The target is cob(I)yrinic acid a,c-diamide adenosyltransferase from Bacillota, an enzyme of vitamin B12 metabolism. Its binding site combines exposed aromatic and aliphatic side chains, many on helices, with loops rich in polar and charged groups.

Target sequence, which may be one domain of the protein: MLHIYSGNGKGKTTAGFGLVLRQTGYERRVAVAQFLKDGTSGELRALQALSCVKVRATRMPHGFYFQMQEQEQLETRQGIQELFAWVKDRAKECTCIFLDEVLDAVQLGLLKEEELLHFLQEHRDLEIILTGRNPSQELLDICDYHTEMVEHRHPYQKGIAARKGVEY

Starting design, an 81-residue minibinder: GMAEIKRVILMFATSYDDTAEAALEYLNRILEIGKDSGLEGDSIVLTIQILKDRLQALPPSEQKKFIKKIKIELMFMLRAN

Predicted complex (target, then binder):
Amino acid sequence: MLHIYSGNGKGKTTAGFGLVLRQTGYERRVAVAQFLKDGTSGELRALQALSCVKVRATRMPHGFYFQMQEQEQLETRQGIQELFAWVKDRAKECTCIFLDEVLDAVQLGLLKEEELLHFLQEHRDLEIILTGRNPSQELLDICDYHTEMVEHRHPYQKGIAARKGVEY
Amino acid sequence: GMAEIKRVILMFATSYDDTAEAALEYLNRILEIGKDSGLEGDSIVLTIQILKDRLQALPPSEQKKFIKKIKIELMFMLRAN
Repeated sequence: MLHIYSGNGKGKTTAGFGLVLRQTGYERRVAVAQFLKDGTSGELRALQALSCVKVRATRMPHGFYFQMQEQEQLETRQGIQELFAWVKDRAKECTCIFLDEVLDAVQLGLLKEEELLHFLQEHRDLEIILTGRNPSQELLDICDYHTEMVEHRHPYQKGIAARKGVEY
Repeated sequence: GMAEIKRVILMFATSYDDTAEAALEYLNRILEIGKDSGLEGDSIVLTIQILKDRLQALPPSEQKKFIKKIKIELMFMLRAN
């Protein structure tokens, strides 16, 4: 079944990992791919210790994508494509796939939506979790669960920066 | 200063109003703080100016889509800094 956690605020990734954790409680094989993260988050450290979980993230090498030079943009797109190829390989051996921030990668033009949709149609027998902003109507039309995370308050408004174990 | 700029960027990037009017309000507020703080030459403030100029150059039918994209990139920029 297809699960979408969307919204502009905090909580999407945490909700997706909650479902991953539940899957590991039944010793199911899970693949986790983080599309716009550097792979240094605390949850990846914990999950990498589990033999039933395979984890990969992209390296996000530079600042603002639209301001990157052509070579840096190419490297970013290639990194996303390599991560998605890795996901396709893991789908052969896993029953659950978590694609963290994949919707954001699609919106930035780093991954073609038709490639994502094709993958989802080929793997309707898996539990697949997507996170990110503004899922397309096409994705919403095929999903089984859609939950939107709405932010009402954030401590950053009081000058509190990102904290280890909370935001990363 | 820069801390206030980053706060307004976060408020913009997490907001749900994707209209050009709302976006310009945030972008202009950031540029005003940058000017008042002597930060016009800072790479973040220069990026905000470029985003504003691009938004205003787009046809109205394309502005909402652009605003959604830059909110994603601004959030990524905040994580990197």

All structures and binding effects described here were computed, and none was measured in an experiment. At the start, binder helix 1 and the loop after it lay against target N8, E151, H154 and Y156. Helices 3 and 4 met target F64 and F66, and helix 4 also reached target E101, D104, Q107 and L108. Each variant was built on and compared with the best design so far, called the reference.

The first variant combined R7->L in helix 1 with E73->L in helix 4 and ranked worse. Binder R7 had rested on target Y156, while E73 had touched target F64, Y65, F66 and L108 and hydrogen-bonded to the Y65 backbone. A leucine side chain cannot make that bond, but the variant could not be placed reliably on the target, and either mutation may have been responsible.

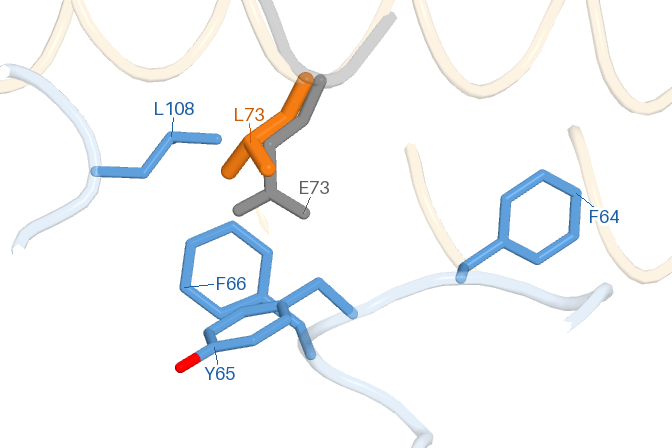
E73->L beside target F64, Y65, F66 and L108, with the old side chain in gray, the new one in orange and target residues in blue. Each close-up shows one of several predicted models, with close polar atoms joined by dashes; a bond that most other predictions lack is treated as absent in the text.

K6->S, in helix 1, was predicted to be strongly deleterious. The lysine had only grazed target Y156, yet with serine the binding geometry became uncertain. So slight a contact does not explain so large an effect.

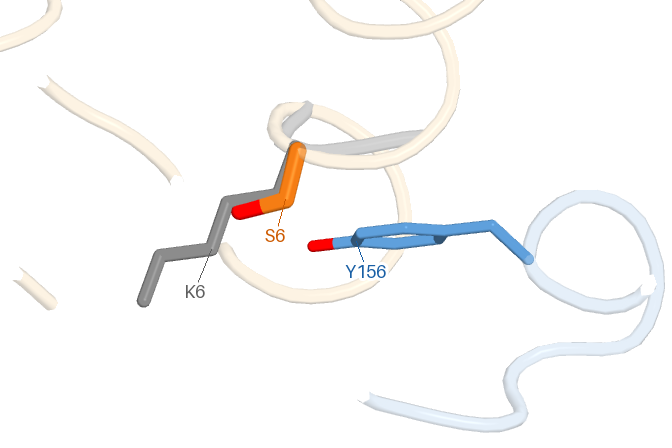
K6->S near target Y156, with the variant laid onto the reference pose.

With T14->S and Y16->N, at the end of helix 1 and in the next loop, the modelled interaction got weaker. Binder T14 had hydrogen-bonded to target E151, and Y16 to the backbones of target N8 and M149. No dependable model of the new complex emerged. Asparagine may be too short to span the tyrosine's partners, though its effect was not isolated.

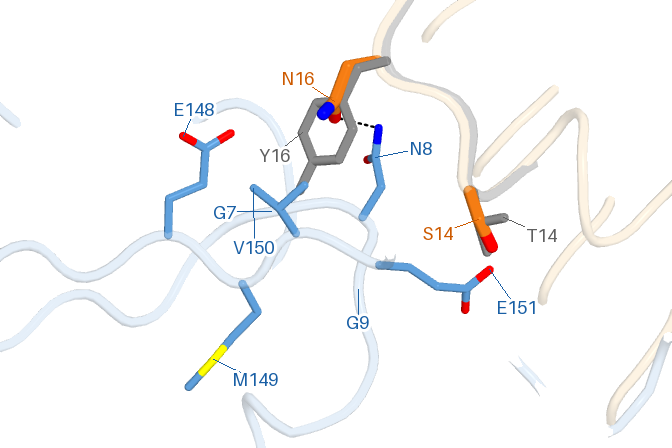
T14->S and Y16->N with target N8, M149, E151 and their neighbors.

M77->W, in helix 4, ranked better. Both side chains lay against target F64, and the broad indole ring plausibly suits that aromatic partner better than a flexible methionine. Nearby, binder I44 gained contact with F64 as L51 lost it. This variant became the reference.

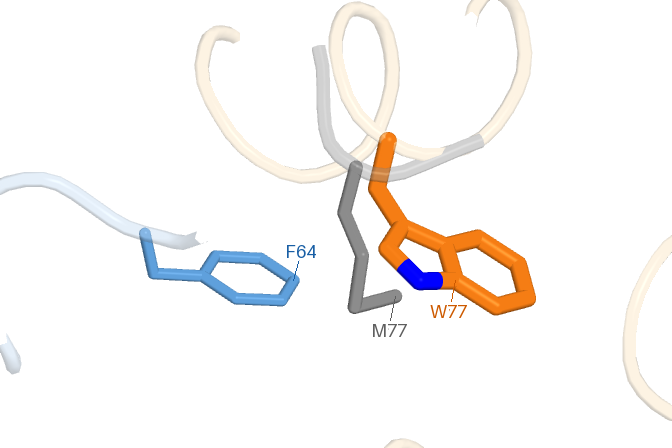
M77->W next to target F64.

Pairing L10->Y in helix 1 with L51->I in helix 3 made the modelled interaction stronger. The tyrosine kept the leucine's contacts with target H154 and Y156 and added packing and a hydrogen bond to target E151, while position 51 stayed on target F66. Elsewhere, binder K69 reached target Q107, binder K6 and R7 lost their packing with Y156, and binder T14 lost its bond to E151. A ring tipped with a hydroxyl suits this aromatic and acidic patch, although the two mutations were not tested apart. Both were carried forward.

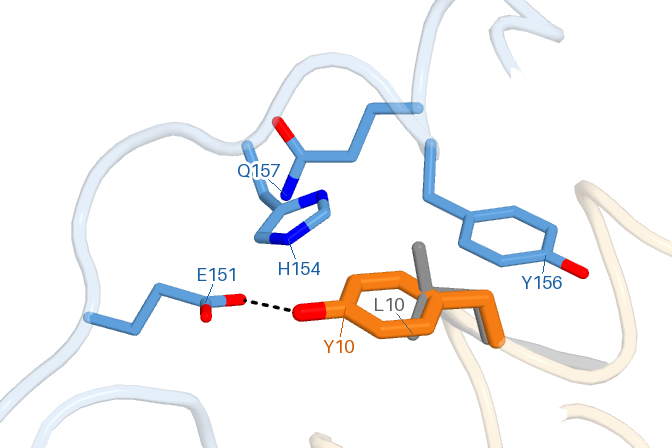
L10->Y among target E151, H154, Y156 and Q157.

L78->V, in helix 4, was predicted to be neutral. Valine settled against target Y156, which leucine had only brushed, but this brought no evident benefit and the reference kept L78.

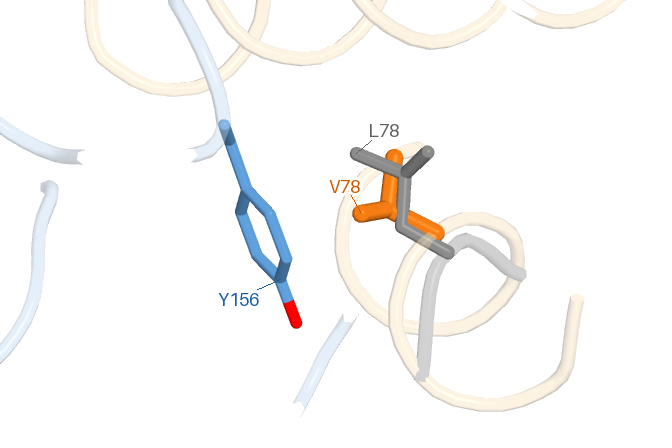
L78->V beside target Y156.

The loop mutation D42->N left the ranking essentially unchanged. Neither side chain held a lasting contact with the target, so the charge probably mattered little here. It was not adopted.

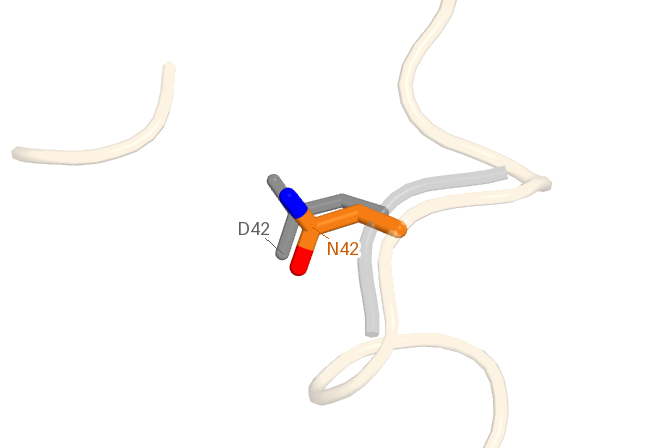
D42->N, with no target residue close enough to be drawn.

A variant carrying Y16->Q in the loop and I72->V in helix 4 ranked worse. Tyrosine had leaned on target N8, whereas glutamine only skimmed N8 and E148. Valine retained the isoleucine's contacts with target D104 and L108 but lost Q107. Each smaller side chain gave up some packing, so both may have contributed.

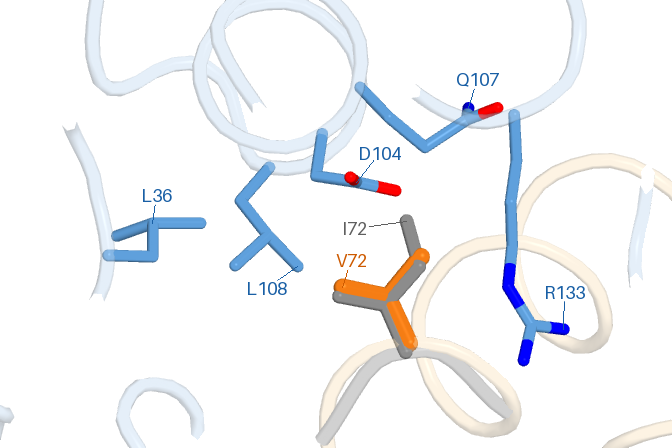
I72->V with target L36, D104, Q107, L108 and R133.

I50->S, in helix 3, made little difference to the modelled interaction and was set aside. Both residues sat at the fringe of target F66 and Q67, suggesting that hydrophobic bulk was doing little at this position.

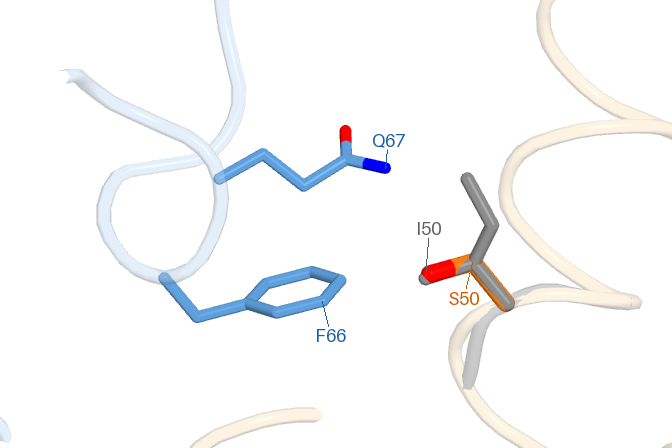
I50->S near target F66 and Q67.

Together, Y16->L and I50->V were predicted to be neutral. Leucine preserved the loop's packing against target N8, and valine remained as marginal to target F66 and Q67 as isoleucine had been. Set beside the glutamine variant, this hints that packing at binder position 16 mattered more than a polar tip. The reference stayed as it was.

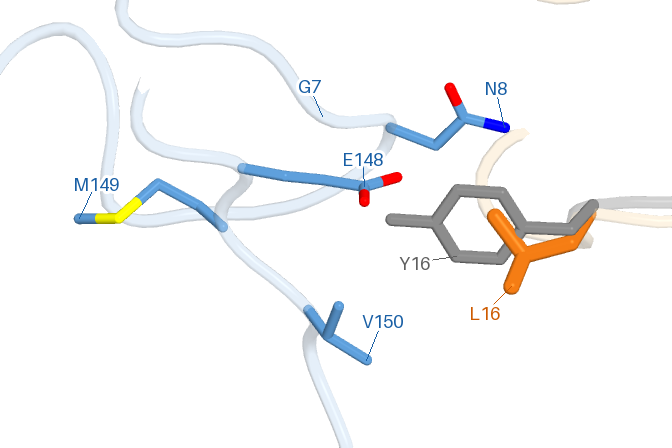
Y16->L with target G7, N8, E148, M149 and V150.

D36->E in helix 2 with K68->R in helix 4 ranked about level with the reference. Position 36 had no persistent target partner in either form, and arginine met target N134 as lysine had. Neither of these charge-preserving mutations was kept.

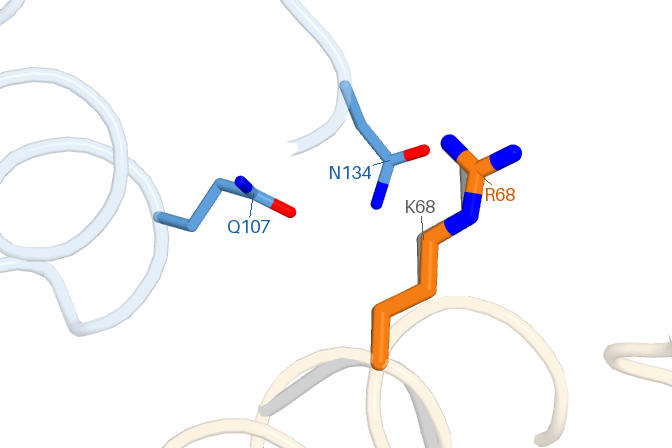
K68->R near target Q107 and N134.

When Y16->E was combined with E73->K, the modelled interaction got much weaker. Binder Y16 had packed against target N8, and E73 had hydrogen-bonded to the backbones of target Y65 and F66. A carboxylate can accept bonds from backbone NH groups, which lysine's ammonium group cannot. That is a plausible cause, but the variant's placement was uncertain and the new charge at position 16 may also have hurt.

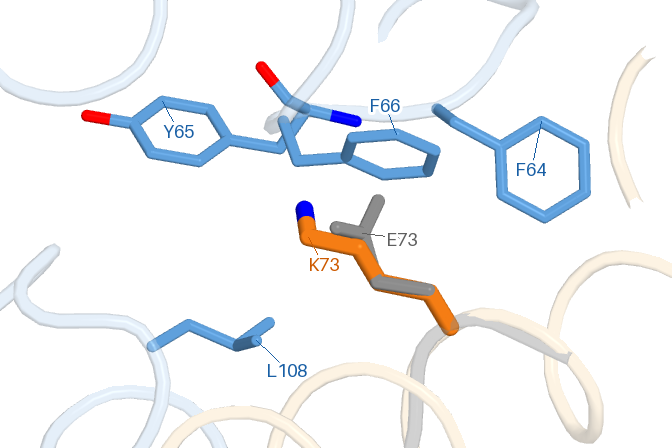
E73->K by target F64, Y65, F66 and L108, with the variant laid onto the reference pose.

I50->D in helix 3 and F76->L in helix 4 were jointly predicted to be beneficial. Aspartate turned a glancing contact into a hydrogen bond with target Q67, while leucine stayed on target L36 and gave up M60. Binder M11 also gained contact with target Q157, and binder R54 lost a bond to the target F66 backbone. The new bond to Q67, which neither serine nor valine had made, is an attractive explanation, but the leucine may share the credit. The pair entered the reference.

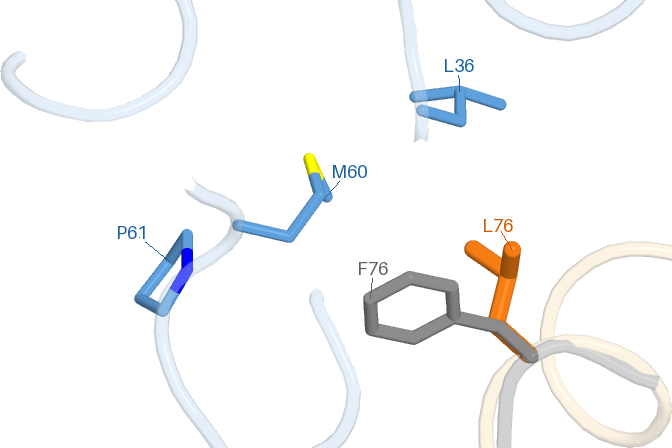
F76->L beside target L36, M60 and P61.

R54->I in helix 3 plus L76->D in helix 4 ranked worse. Isoleucine maintained the arginine's contact with target F66, but aspartate made only faint contact with target L36 and M60, where leucine had packed against L36. A charge facing this hydrophobic patch was the likelier problem, though not a proven one.

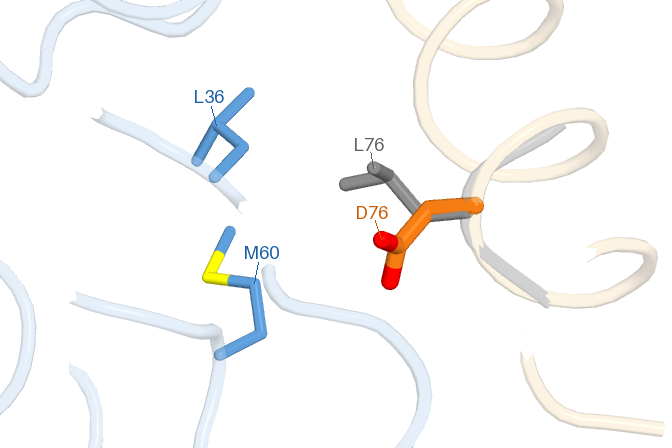
L76->D near target L36 and M60.

For K6->Q, the predicted effect was neutral. Contact with target Y156 loosened, and binder M11 came off target Q157. Since glutamine was tolerated where serine was not, a long polar side chain that favors a helix may matter more here than positive charge. The reference retained K6.

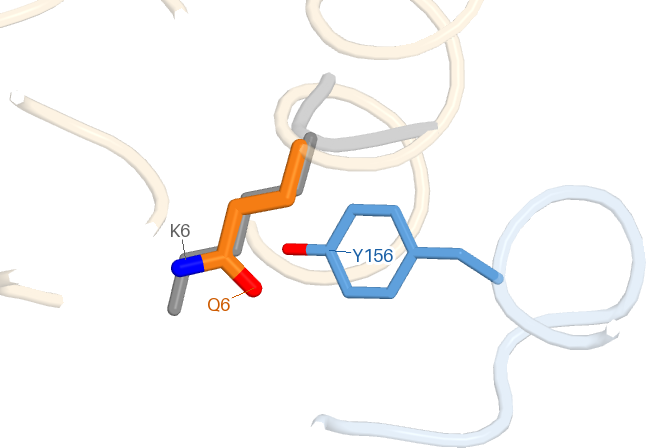
K6->Q next to target Y156.

The combination of K6->L in helix 1 and T47->Y in helix 3 ranked far worse. Leucine lost the lysine's contact with target Y156, and binder M11 again left target Q157. Tyrosine kept the threonine's contact with target F64 and added Q67, while binder E73 gained packing with target F66. Added contacts thus did not ensure a better ranking. The large ring may have crowded the interface, or leucine may have suited position 6 poorly.

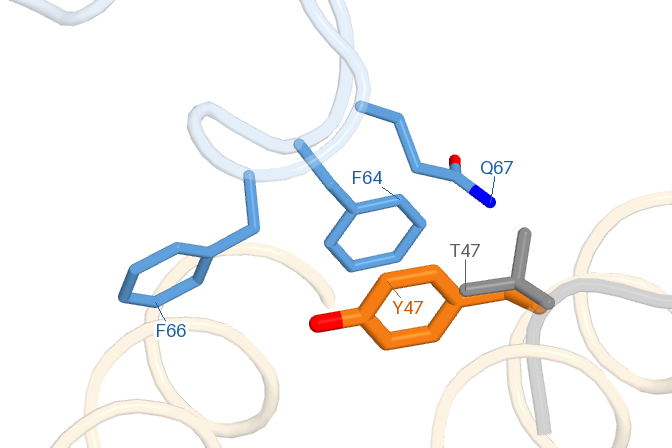
T47->Y among target F64, F66 and Q67.

E73->K and L78->K, both in helix 4, were predicted to be strongly deleterious. Position 78 still touched target Y156. Binder K73 lay against target F66 and L108 but lacked the glutamate's backbone hydrogen bonds and its packing with F64 and Y65. Binder I44 and T47 also came away from F64, while binder L74 gained F66 and R7 shifted from target Q157 to Y156. This suggests that E73 anchored the binder on the aromatic patch, although it was never mutated alone.

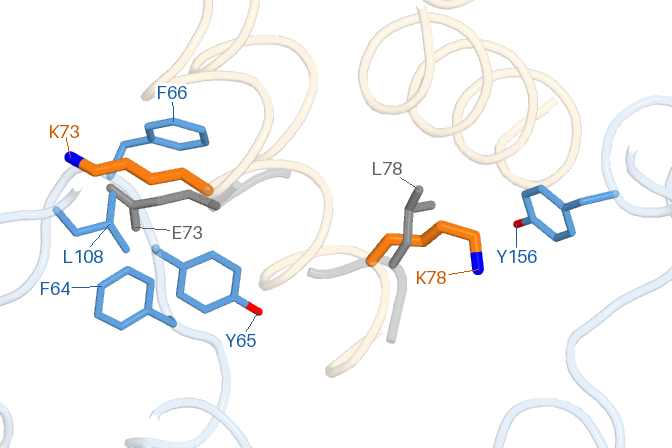
E73->K and L78->K with target F64, Y65, F66, L108 and Y156.

The best design overall carried L10->Y, I50->D, L51->I, F76->L and M77->W. It ranked far better than the start, and its interface was predicted with confidence.

Final sequence: GMAEIKRVIYMFATSYDDTAEAALEYLNRILEIGKDSGLEGDSIVLTIQDIKDRLQALPPSEQKKFIKKIKIELMLWLRAN

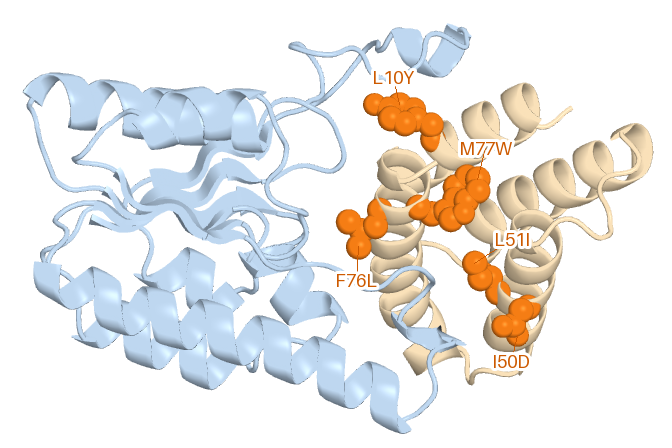
The whole final complex, with the target in pale blue, the binder in pale orange and the side chains that differ from the start as orange spheres.

Against this target, the predictions favor a binder that surrounds target F64 and F66 with nonpolar surface: tryptophan at position 77, supported by I44, T47, I51, I70 and L74. Beside that patch they favor hydrogen-bond acceptors, with glutamate at 73 for the target Y65 and F66 backbones and aspartate at 50 for target Q67. Along helix 4, the preferred design placed isoleucine at 72 against target Q107 and L108, leucine at 76 against target L36, and an untested arginine at 79 in a salt bridge with target E101. Across the site, the predictions favor tyrosine at 10 for target E151, H154 and Y156, tyrosine or leucine at 16 for target N8, and lysine or glutamine at 6.

The clearest thing to avoid is serine at binder position 6. Paired mutations also argue, less directly, against replacing E73, shortening I72, or introducing aspartate at 76, a bulky ring at 47, or asparagine, glutamine or glutamate at 16. Conservative changes at 36, 42 and 68 offered no predicted gain.